# A minibinder for a Chroococcidiopsis DUF1828 domain-containing protein

Target: MRSYDGYWGIIQHIGNNFYQVYISLKGETIGCKEGEVKFVDMSEGDRVSLLSVSARISSLLKAGLEAVDYAILETIQRSLYLTARQLMYLEVMEKDYGVSQ

Starting binder: QKYYTIYEIEITEDGDELHLKMEEVEIEEEEDEEEEEELLRELRERAQEDLDIAIDIVLNYREERRRGRKKGEKKYKKLKNFFKIYLKKLKQ

The predicted pose of the binder on its target:
């Protein structure tokens, strides 16, 4: 199960020589052996922030947006990395459409 | 042997001009999914910085519009139409 090499993920569970890793780009959780992952040094706050961004985008996609906004948000949601400008855009959109969190 | 199509976009500003390009890319379904996933990731990463250009145009125009101005309206309408077509192709 190596089809997700080069994708980032969030470890959701640690077992004996085994990790369950959520791949936000695919919306799937996969199992990885200990030697199959490359760890990124990430604080708990950074991890919570990344999960929050995914949920924020999902909420906005339900708000009835213009086509340009759908395209931007769907592209951001598939990205491995978000720029500061993209995070700012997310905040502006949430304010404009009254979406919390 | 099966193929599927994706659309790669390119967004570039040259002064007052906005250049928008949408390119059809055929991807062969591979039994080695790693090569397919690497290509898809690379295409998405290339488009990400261009997306920031689109974001700036959208946000700047919306701010001007709130102030009753039309600055940036032409570029905004080009982007809106471009992405409308892009979304339609993605739904196919």
């Amino acid at each position: 199960m190596r089809s997700y090499d080069g994708y980032w993920g969030i470890i959701q569970h640690i077992g004996n020589n085994f990790y369950q890793v959520y791949i936000s780009l695919k919306g799937e959780t996969i199992g990885c052996k200990e030697g199959e992952v490359k760890f990124v040094d990430m604080s708990e706050g950074d991890r919570v922030s990344l999960l929050s961004v995914s949920a924020r985008i999902s909420s906005l996609l339900k708000a009835g947006l213009e086509a340009v906004d759908y395209a931007i948000l769907e592209t951001i949601q598939r990205s491995l990395y978000l720029t500061a400008r993209q995070l700012m855009y997310l905040e502006v959109m949430e304010k404009d459409y009254g979406v919390s969190q | 042997q099966k193929y599927y199509t994706i659309y790669e976009i390119e967004i570039t500003e040259d002064g007052d001009e906005l250049h928008l390009k949408m390119e059809e890319v055929e991807i062969e379904e591979e039994e080695d999914e790693e090569e397919e996933e690497e290509l898809l990731r690379e295409l998405r990463e290339r488009a990400q910085e261009d997306l920031d250009i689109a974001i700036d145009i959208v946000l700047n125009y919306r701010e001007e519009r709130r102030r009753g101005r039309k600055k940036g309206e032409k570029k905004y309408k080009k982007l809106k139409n471009f992405f409308k077509i892009y979304l339609k192709k993605l739904k196919q």

All structures and binding effects here were computed, not measured.

## The face of binder helix 1

The first variant combined Q48N, R66K and F83Q. The binder's Gln48 had hydrogen-bonded to target Gln86 and the Tyr81 backbone, Arg66 had paired with target Asp96, and Phe83 had rested on target Val68 and Ala71. The modelled complex formed less readily. The binder shifted, Asn48 lost Tyr81, perhaps for lack of reach, and the other two positions disengaged.

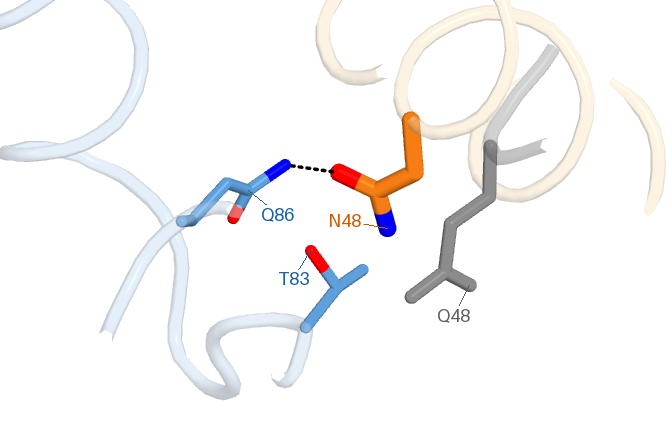
Q48N beside target Thr83 and Gln86, with the old side chain gray, the new one orange and the target blue. Each close-up shows one of several predicted models, with close polar atoms joined by dashes; the description keeps to bonds found in a majority of the models.

Next came R41T, I55F, Y76K and F83W. Binder Arg41 had been free, Ile55 had nestled among target Ile72, Arg85, Gln86 and Tyr89, and Tyr76 had hydrogen-bonded to target Glu66. Compared with the parent sequence, still the starting binder, predicted affinity fell sharply. No reliable pose emerged, possibly because two larger rings crowded the interface.

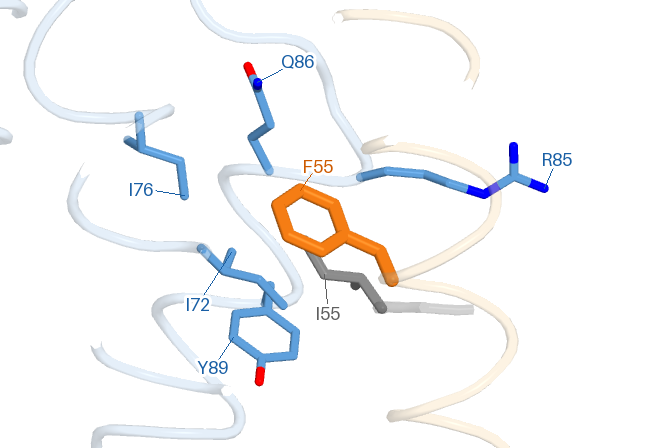
I55F among target Ile72, Arg85, Gln86 and Tyr89.

D52H, D56F and L87M replaced binder Asp52, hydrogen-bonded to target Thr83 and Gln86; Asp56, paired with target Arg85; and Leu87, lying against target Ala67, Tyr70 and Ala71. Predicted affinity trailed the parent's badly. In a shifted pose, His52 and Met87 lost contact and Phe56 only grazed Arg85. Removing both carboxylates beside that arginine was probably costly.

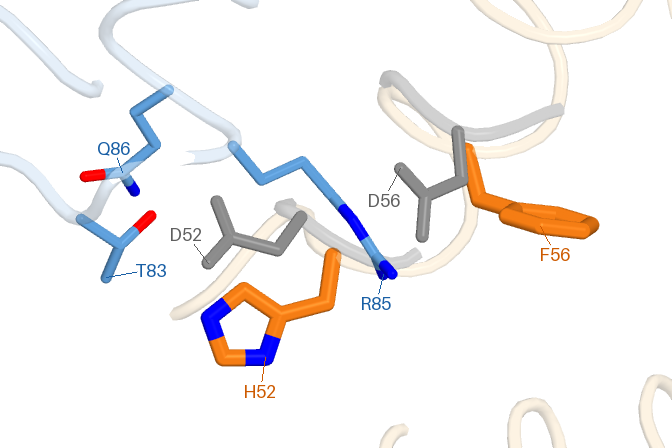
D52H and D56F near target Thr83, Arg85 and Gln86.

E33Y, E37Y, D52Y and R62N changed two unengaged binder glutamates, Asp52, and Arg62, which had bridged target Glu66 and Asp69. The complex formed far less readily in the model. Its placement was uncertain, plausibly because two polar anchors disappeared together.

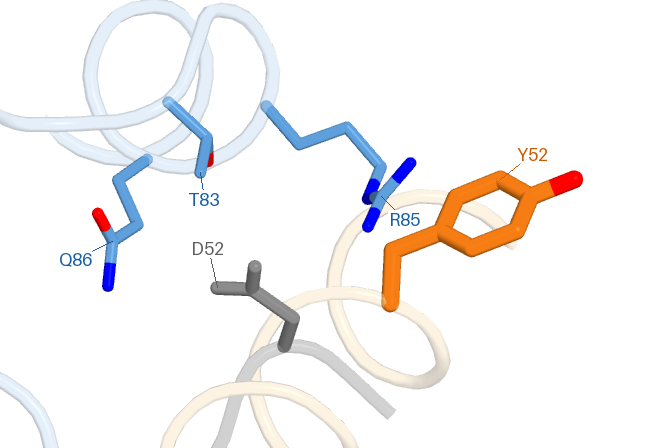
D52Y beside target Thr83, Arg85 and Gln86.

Q48I, I55T, D56N and R66L altered binder contacts running from target Tyr81 past Ile72 and Arg85 to Asp96. They were predicted to reduce affinity greatly. No dependable pose remained; isoleucine cannot make glutamine's side-chain hydrogen bonds, and threonine may have underfilled the hydrophobic center.

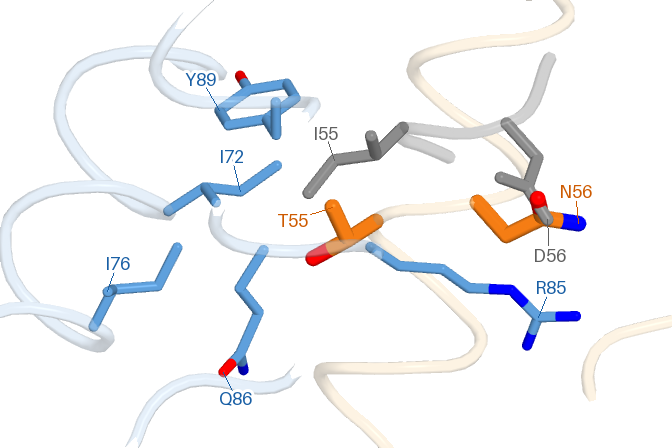
I55T and D56N near target Ile72, Arg85 and Tyr89.

## The target's acidic edge

E33L, R66M and Y76N replaced the binder's free Glu33 and its links to target Asp96 and Glu66. Computed affinity lay far below the parent's. The binder had no convincing position, perhaps because methionine lacks the charge and asparagine the reach for those acids.

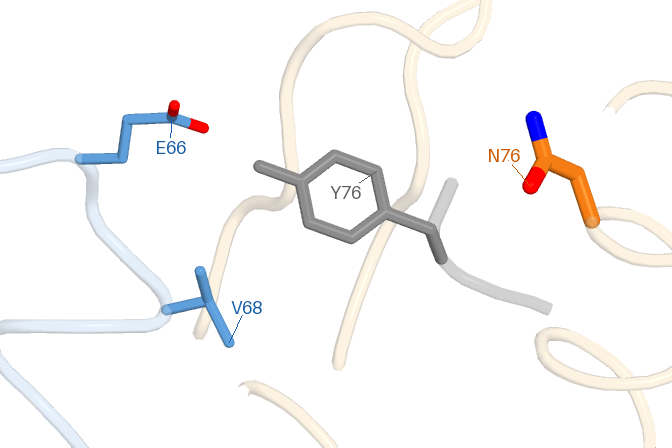
Y76N, overlaid on the earlier pose, near target Glu66 and Val68.

E33Y, R44F, L51H and K80E followed. Besides Glu33, these changed binder Arg44, which had brushed target Arg78; Leu51, seated on target Ile72 and Thr75; and Lys80, paired with target Glu66. The predicted complex formed much less readily. Without a trustworthy pose, the likely suspects were a polar ring on a greasy patch and an acid facing an acid.

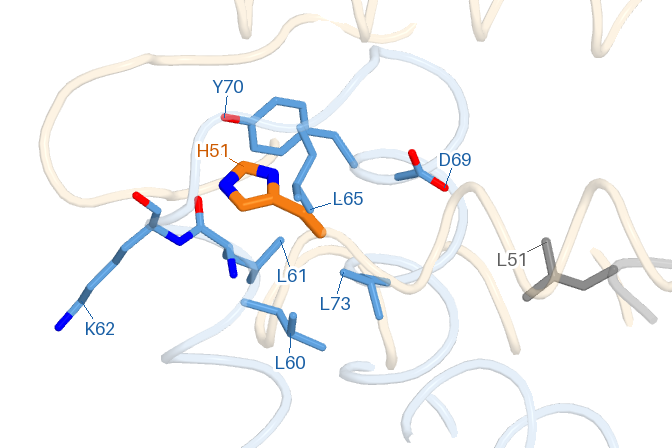
L51H overlaid on the earlier pose, with target residues including Leu65, Asp69, Tyr70 and Leu73.

## The center and its flanks

R41H, Q48D and L87K changed the binder's free Arg41 and its contacts with target Tyr81 and Gln86 at one flank and Ala67, Tyr70 and Ala71 at the other. Expected affinity dropped. The pose moved, and Lys87 kept only Tyr70. Like asparagine, Asp48 held Gln86 but missed Tyr81, again suggesting too short a side chain.

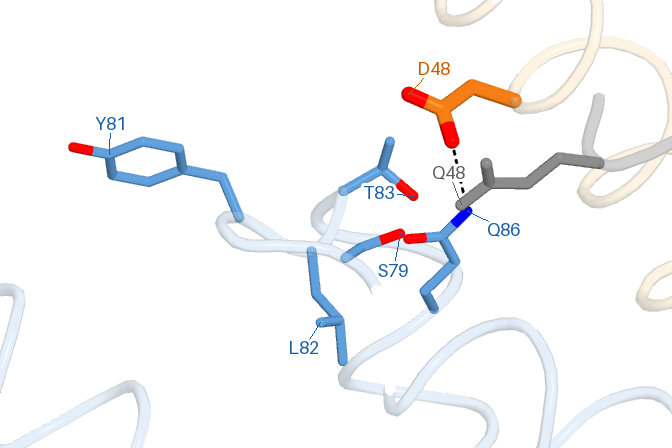
Q48D near target Tyr81, Thr83 and Gln86.

E37A, R41H, I55L and K84I altered two free binder positions, the central Ile55, and Lys84, which had skimmed target Ala67. Predicted affinity trailed the parent's. Leu55 retained all of isoleucine's partners and Ile84 settled on Ala67, but binder Asp52 lost its bond to target Gln86. The contacts did not clearly explain the decline.

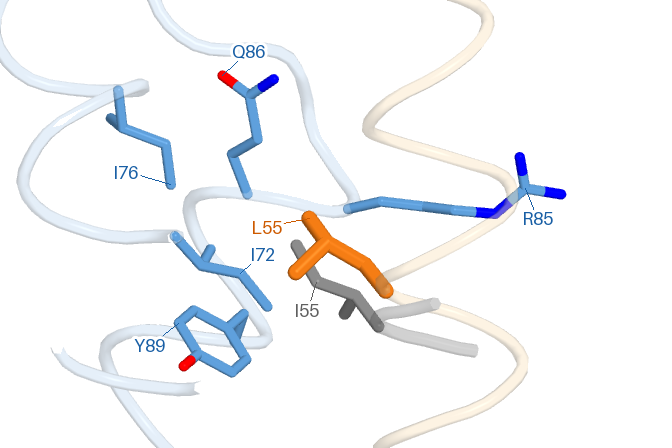
I55L among target Ile72, Arg85, Gln86 and Tyr89.

I55A, L59K and F83Y replaced three hydrophobic binder residues, including Leu59, which had leaned on target Tyr89 and Val92. The modelled complex formed far less readily. No credible pose survived, probably because the center lost bulk while its surroundings gained polarity.

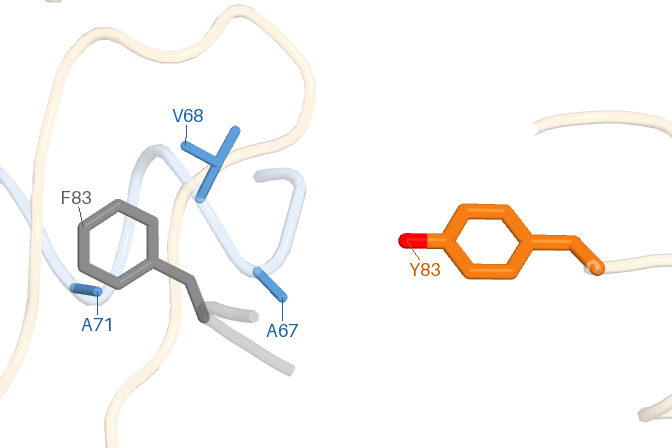
F83Y, overlaid on the earlier pose, near target Ala67, Val68 and Ala71.

E33T, R44W, V58Y and L87W changed binder Glu33, Arg44, Leu87 and Val58, the last having touched target Val68. Predicted affinity was greatly reduced. The pose was unresolved, and three large rings may have been too much to accommodate.

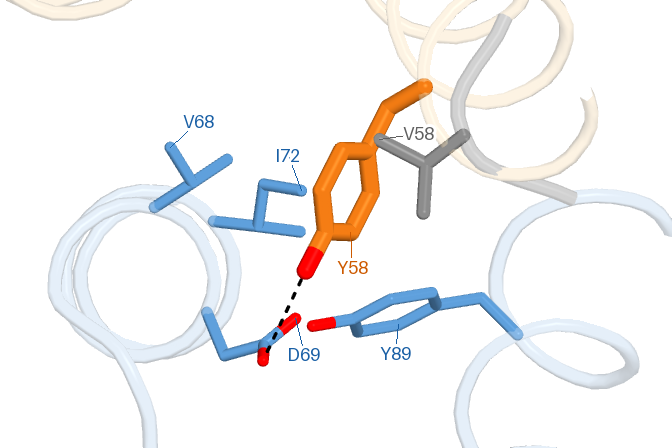
V58Y near target Val68, Asp69, Ile72 and Tyr89.

## Binder helix 2 and the target's Ala71 surface

Q48H, L59F, F83L and L87K changed the binder residues facing target Tyr81, Tyr89, Val68 and Tyr70, respectively. Predicted affinity roughly equalled that of the parent, which was retained. In a shifted pose, His48 lay against target Tyr81 and Thr83, Phe59 added Met88, Leu83 met Ala71 and Ile72, and Lys87 paired with Glu74. Losses, including the Tyr81 backbone bond, may have offset these gains.

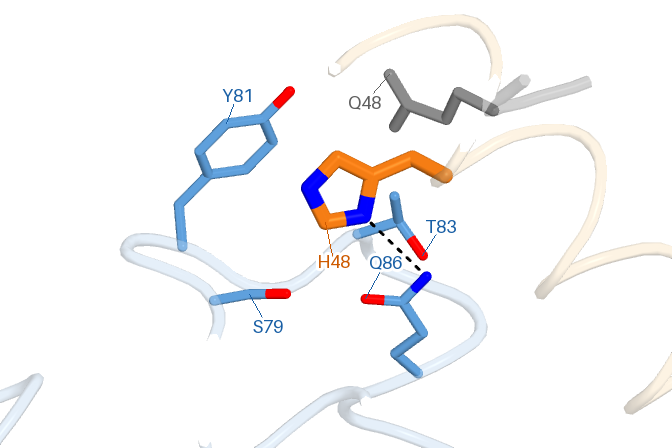
Q48H near target Tyr81, Thr83 and Gln86.

E33D, F83W and Y86M replaced the binder's free Glu33, Phe83 on target Val68 and Ala71, and Tyr86, which had grazed Ala71. The computed complex formed less readily. Trp83 traded Val68 for Ile72 and Met86 stayed marginal, leaving no obvious cause.

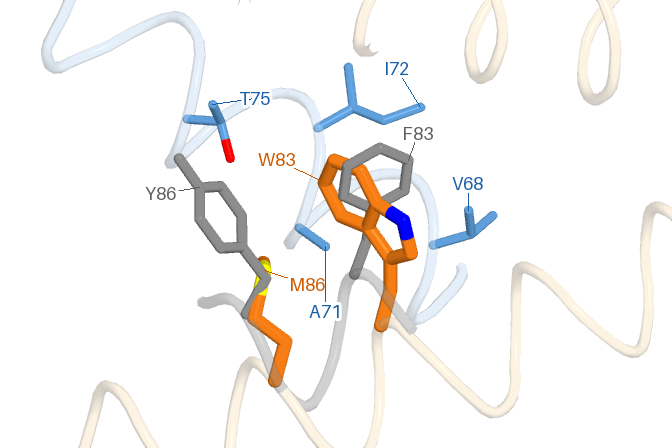
F83W and Y86M near target Val68, Ala71, Ile72 and Thr75.

I9M, F83L, L87R and K91N changed binder Phe83 and Leu87, both on target Ala71, along with the unengaged Ile9 and Lys91. They were predicted to enhance affinity, and this variant became the parent. Arg87 lay along target Tyr70 and Ala71 and formed a salt bridge with Glu74, while Asn91 hydrogen-bonded to target Arg78. Leu83 touched lightly and Met9 remained free. Arginine's long stem and charged tip plausibly suited this mixed surface, though no change was tested alone.

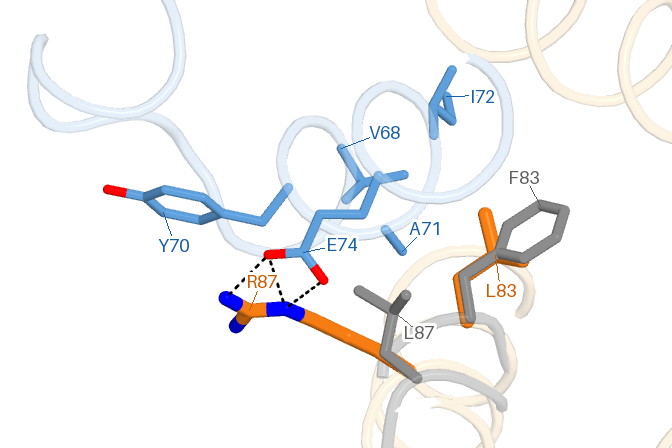
L87R and F83L near target Val68, Tyr70, Ala71 and Glu74.

## Around target Tyr81, Arg85 and Tyr89

Q48H, D56N and L59F came next. In the new parent, binder Gln48 had bonded to target Tyr81 and Gln86, Asp56 had paired with Arg85, and Leu59 had covered Met88 and Tyr89. Predicted affinity exceeded the parent's, and all three changes were carried forward. His48 kept both bonds and added packing on Tyr81, Asn56 hydrogen-bonded to Arg85, and Phe59 also reached Val92. Broader contact from the two rings probably helped.

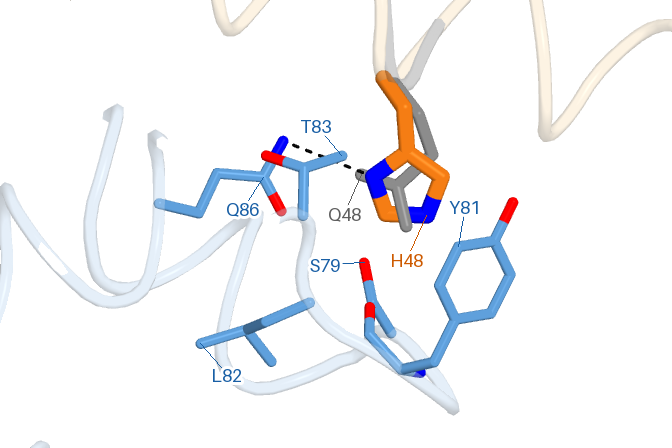
Q48H beside target Tyr81, Thr83 and Gln86.

Q1P, H48Q, F59L and N91K changed the binder's free first residue and reverted both rings and Asn91, by then bonded to target Glu74. The modelled complex formed less readily. Gln48 kept its bonds without the packing, Leu59 held only Tyr89, and Lys91 hardly met Glu74. This supported the value of the three replaced residues as a group.

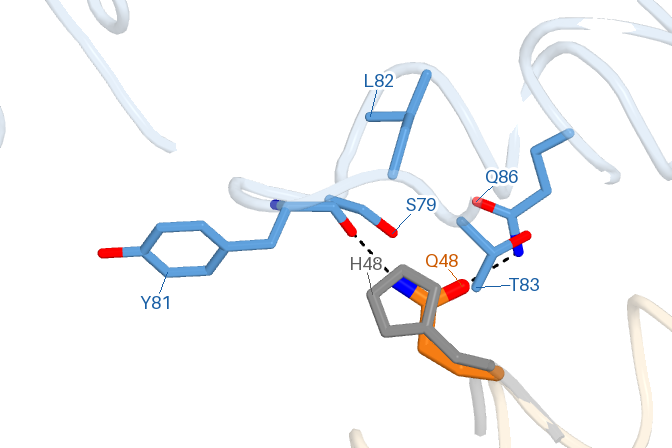
H48Q beside target Tyr81, Thr83 and Gln86.

E37V, I55V and N56F replaced binder Glu37, now touching target Lys38; the central Ile55; and Asn56, bonded to target Arg85. Expected affinity fell steeply. No firm pose emerged; valine may have left a gap, and phenylalanine could not keep the hydrogen bond.

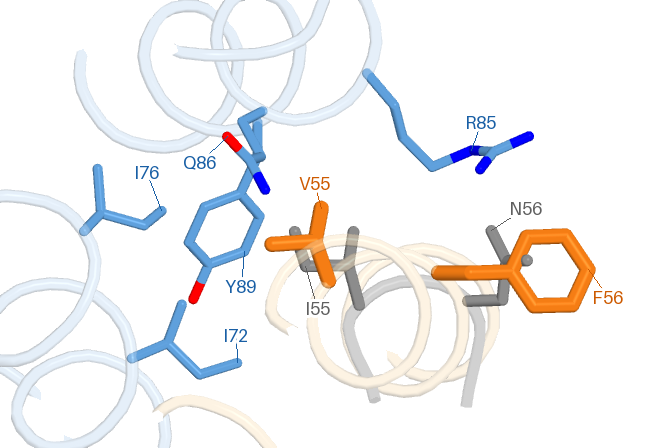
I55V and N56F near target Ile72, Arg85 and Tyr89.

D52E, N56V and L83F altered the binder's bonds to target Thr83, Gln86 and Arg85, and its light contact around Ala71. Predicted affinity fell far short of the parent's. The pose was again unreliable, perhaps because glutamate overshot aspartate's partners while valine offered Arg85 no polar group.

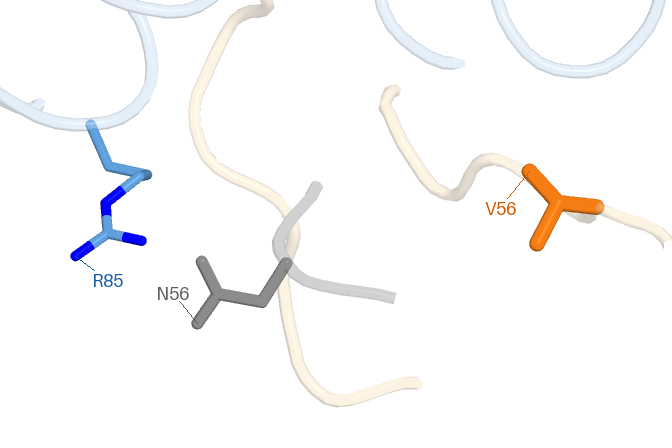
N56V, overlaid on the earlier pose, beside target Arg85.

## What the target wants

The best design carried I9M, Q48H, D56N, L59F, F83L, L87R and K91N, with a confidently modelled interface and far better predicted binding than the start.

Final binder: QKYYTIYEMEITEDGDELHLKMEEVEIEEEEDEEEEEELLRELRERAHEDLDIAINIVFNYREERRRGRKKGEKKYKKLKNFLKIYRKKLNQ

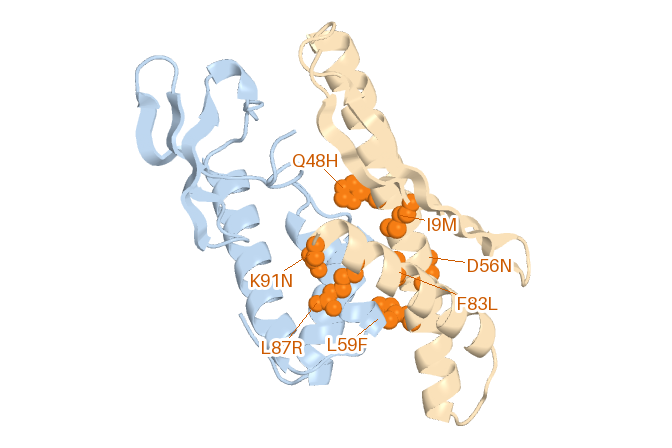
The final complex, with the target pale blue, the binder pale orange and changed side chains as orange spheres.

Because changes always came in groups, individual preferences remain inferences. The predictions favor an aliphatic center, with binder Leu51, Ile55 and Val58 covering target Val68, Ile72 and Tyr89. They favor rings on either side: His48 against target Tyr81, and Phe59 over Met88, Tyr89 and Val92.

Among polar contacts, they favor binder Asp52 for target Thr83 and Gln86, a hydrogen-bond acceptor at 56 for Arg85, and Arg62, Arg65 and Tyr76 toward the acidic Glu66 and Asp69 patch. On helix 2, they favor a modest hydrophobe at 83, with Arg87 and Asn91 facing target Glu74.

They argue against replacing binder Asp52 or Ile55, shortening residue 48, making residue 56 hydrophobic, putting tryptophan at 83 or 87, or removing positive charge opposite the target's acidic edge.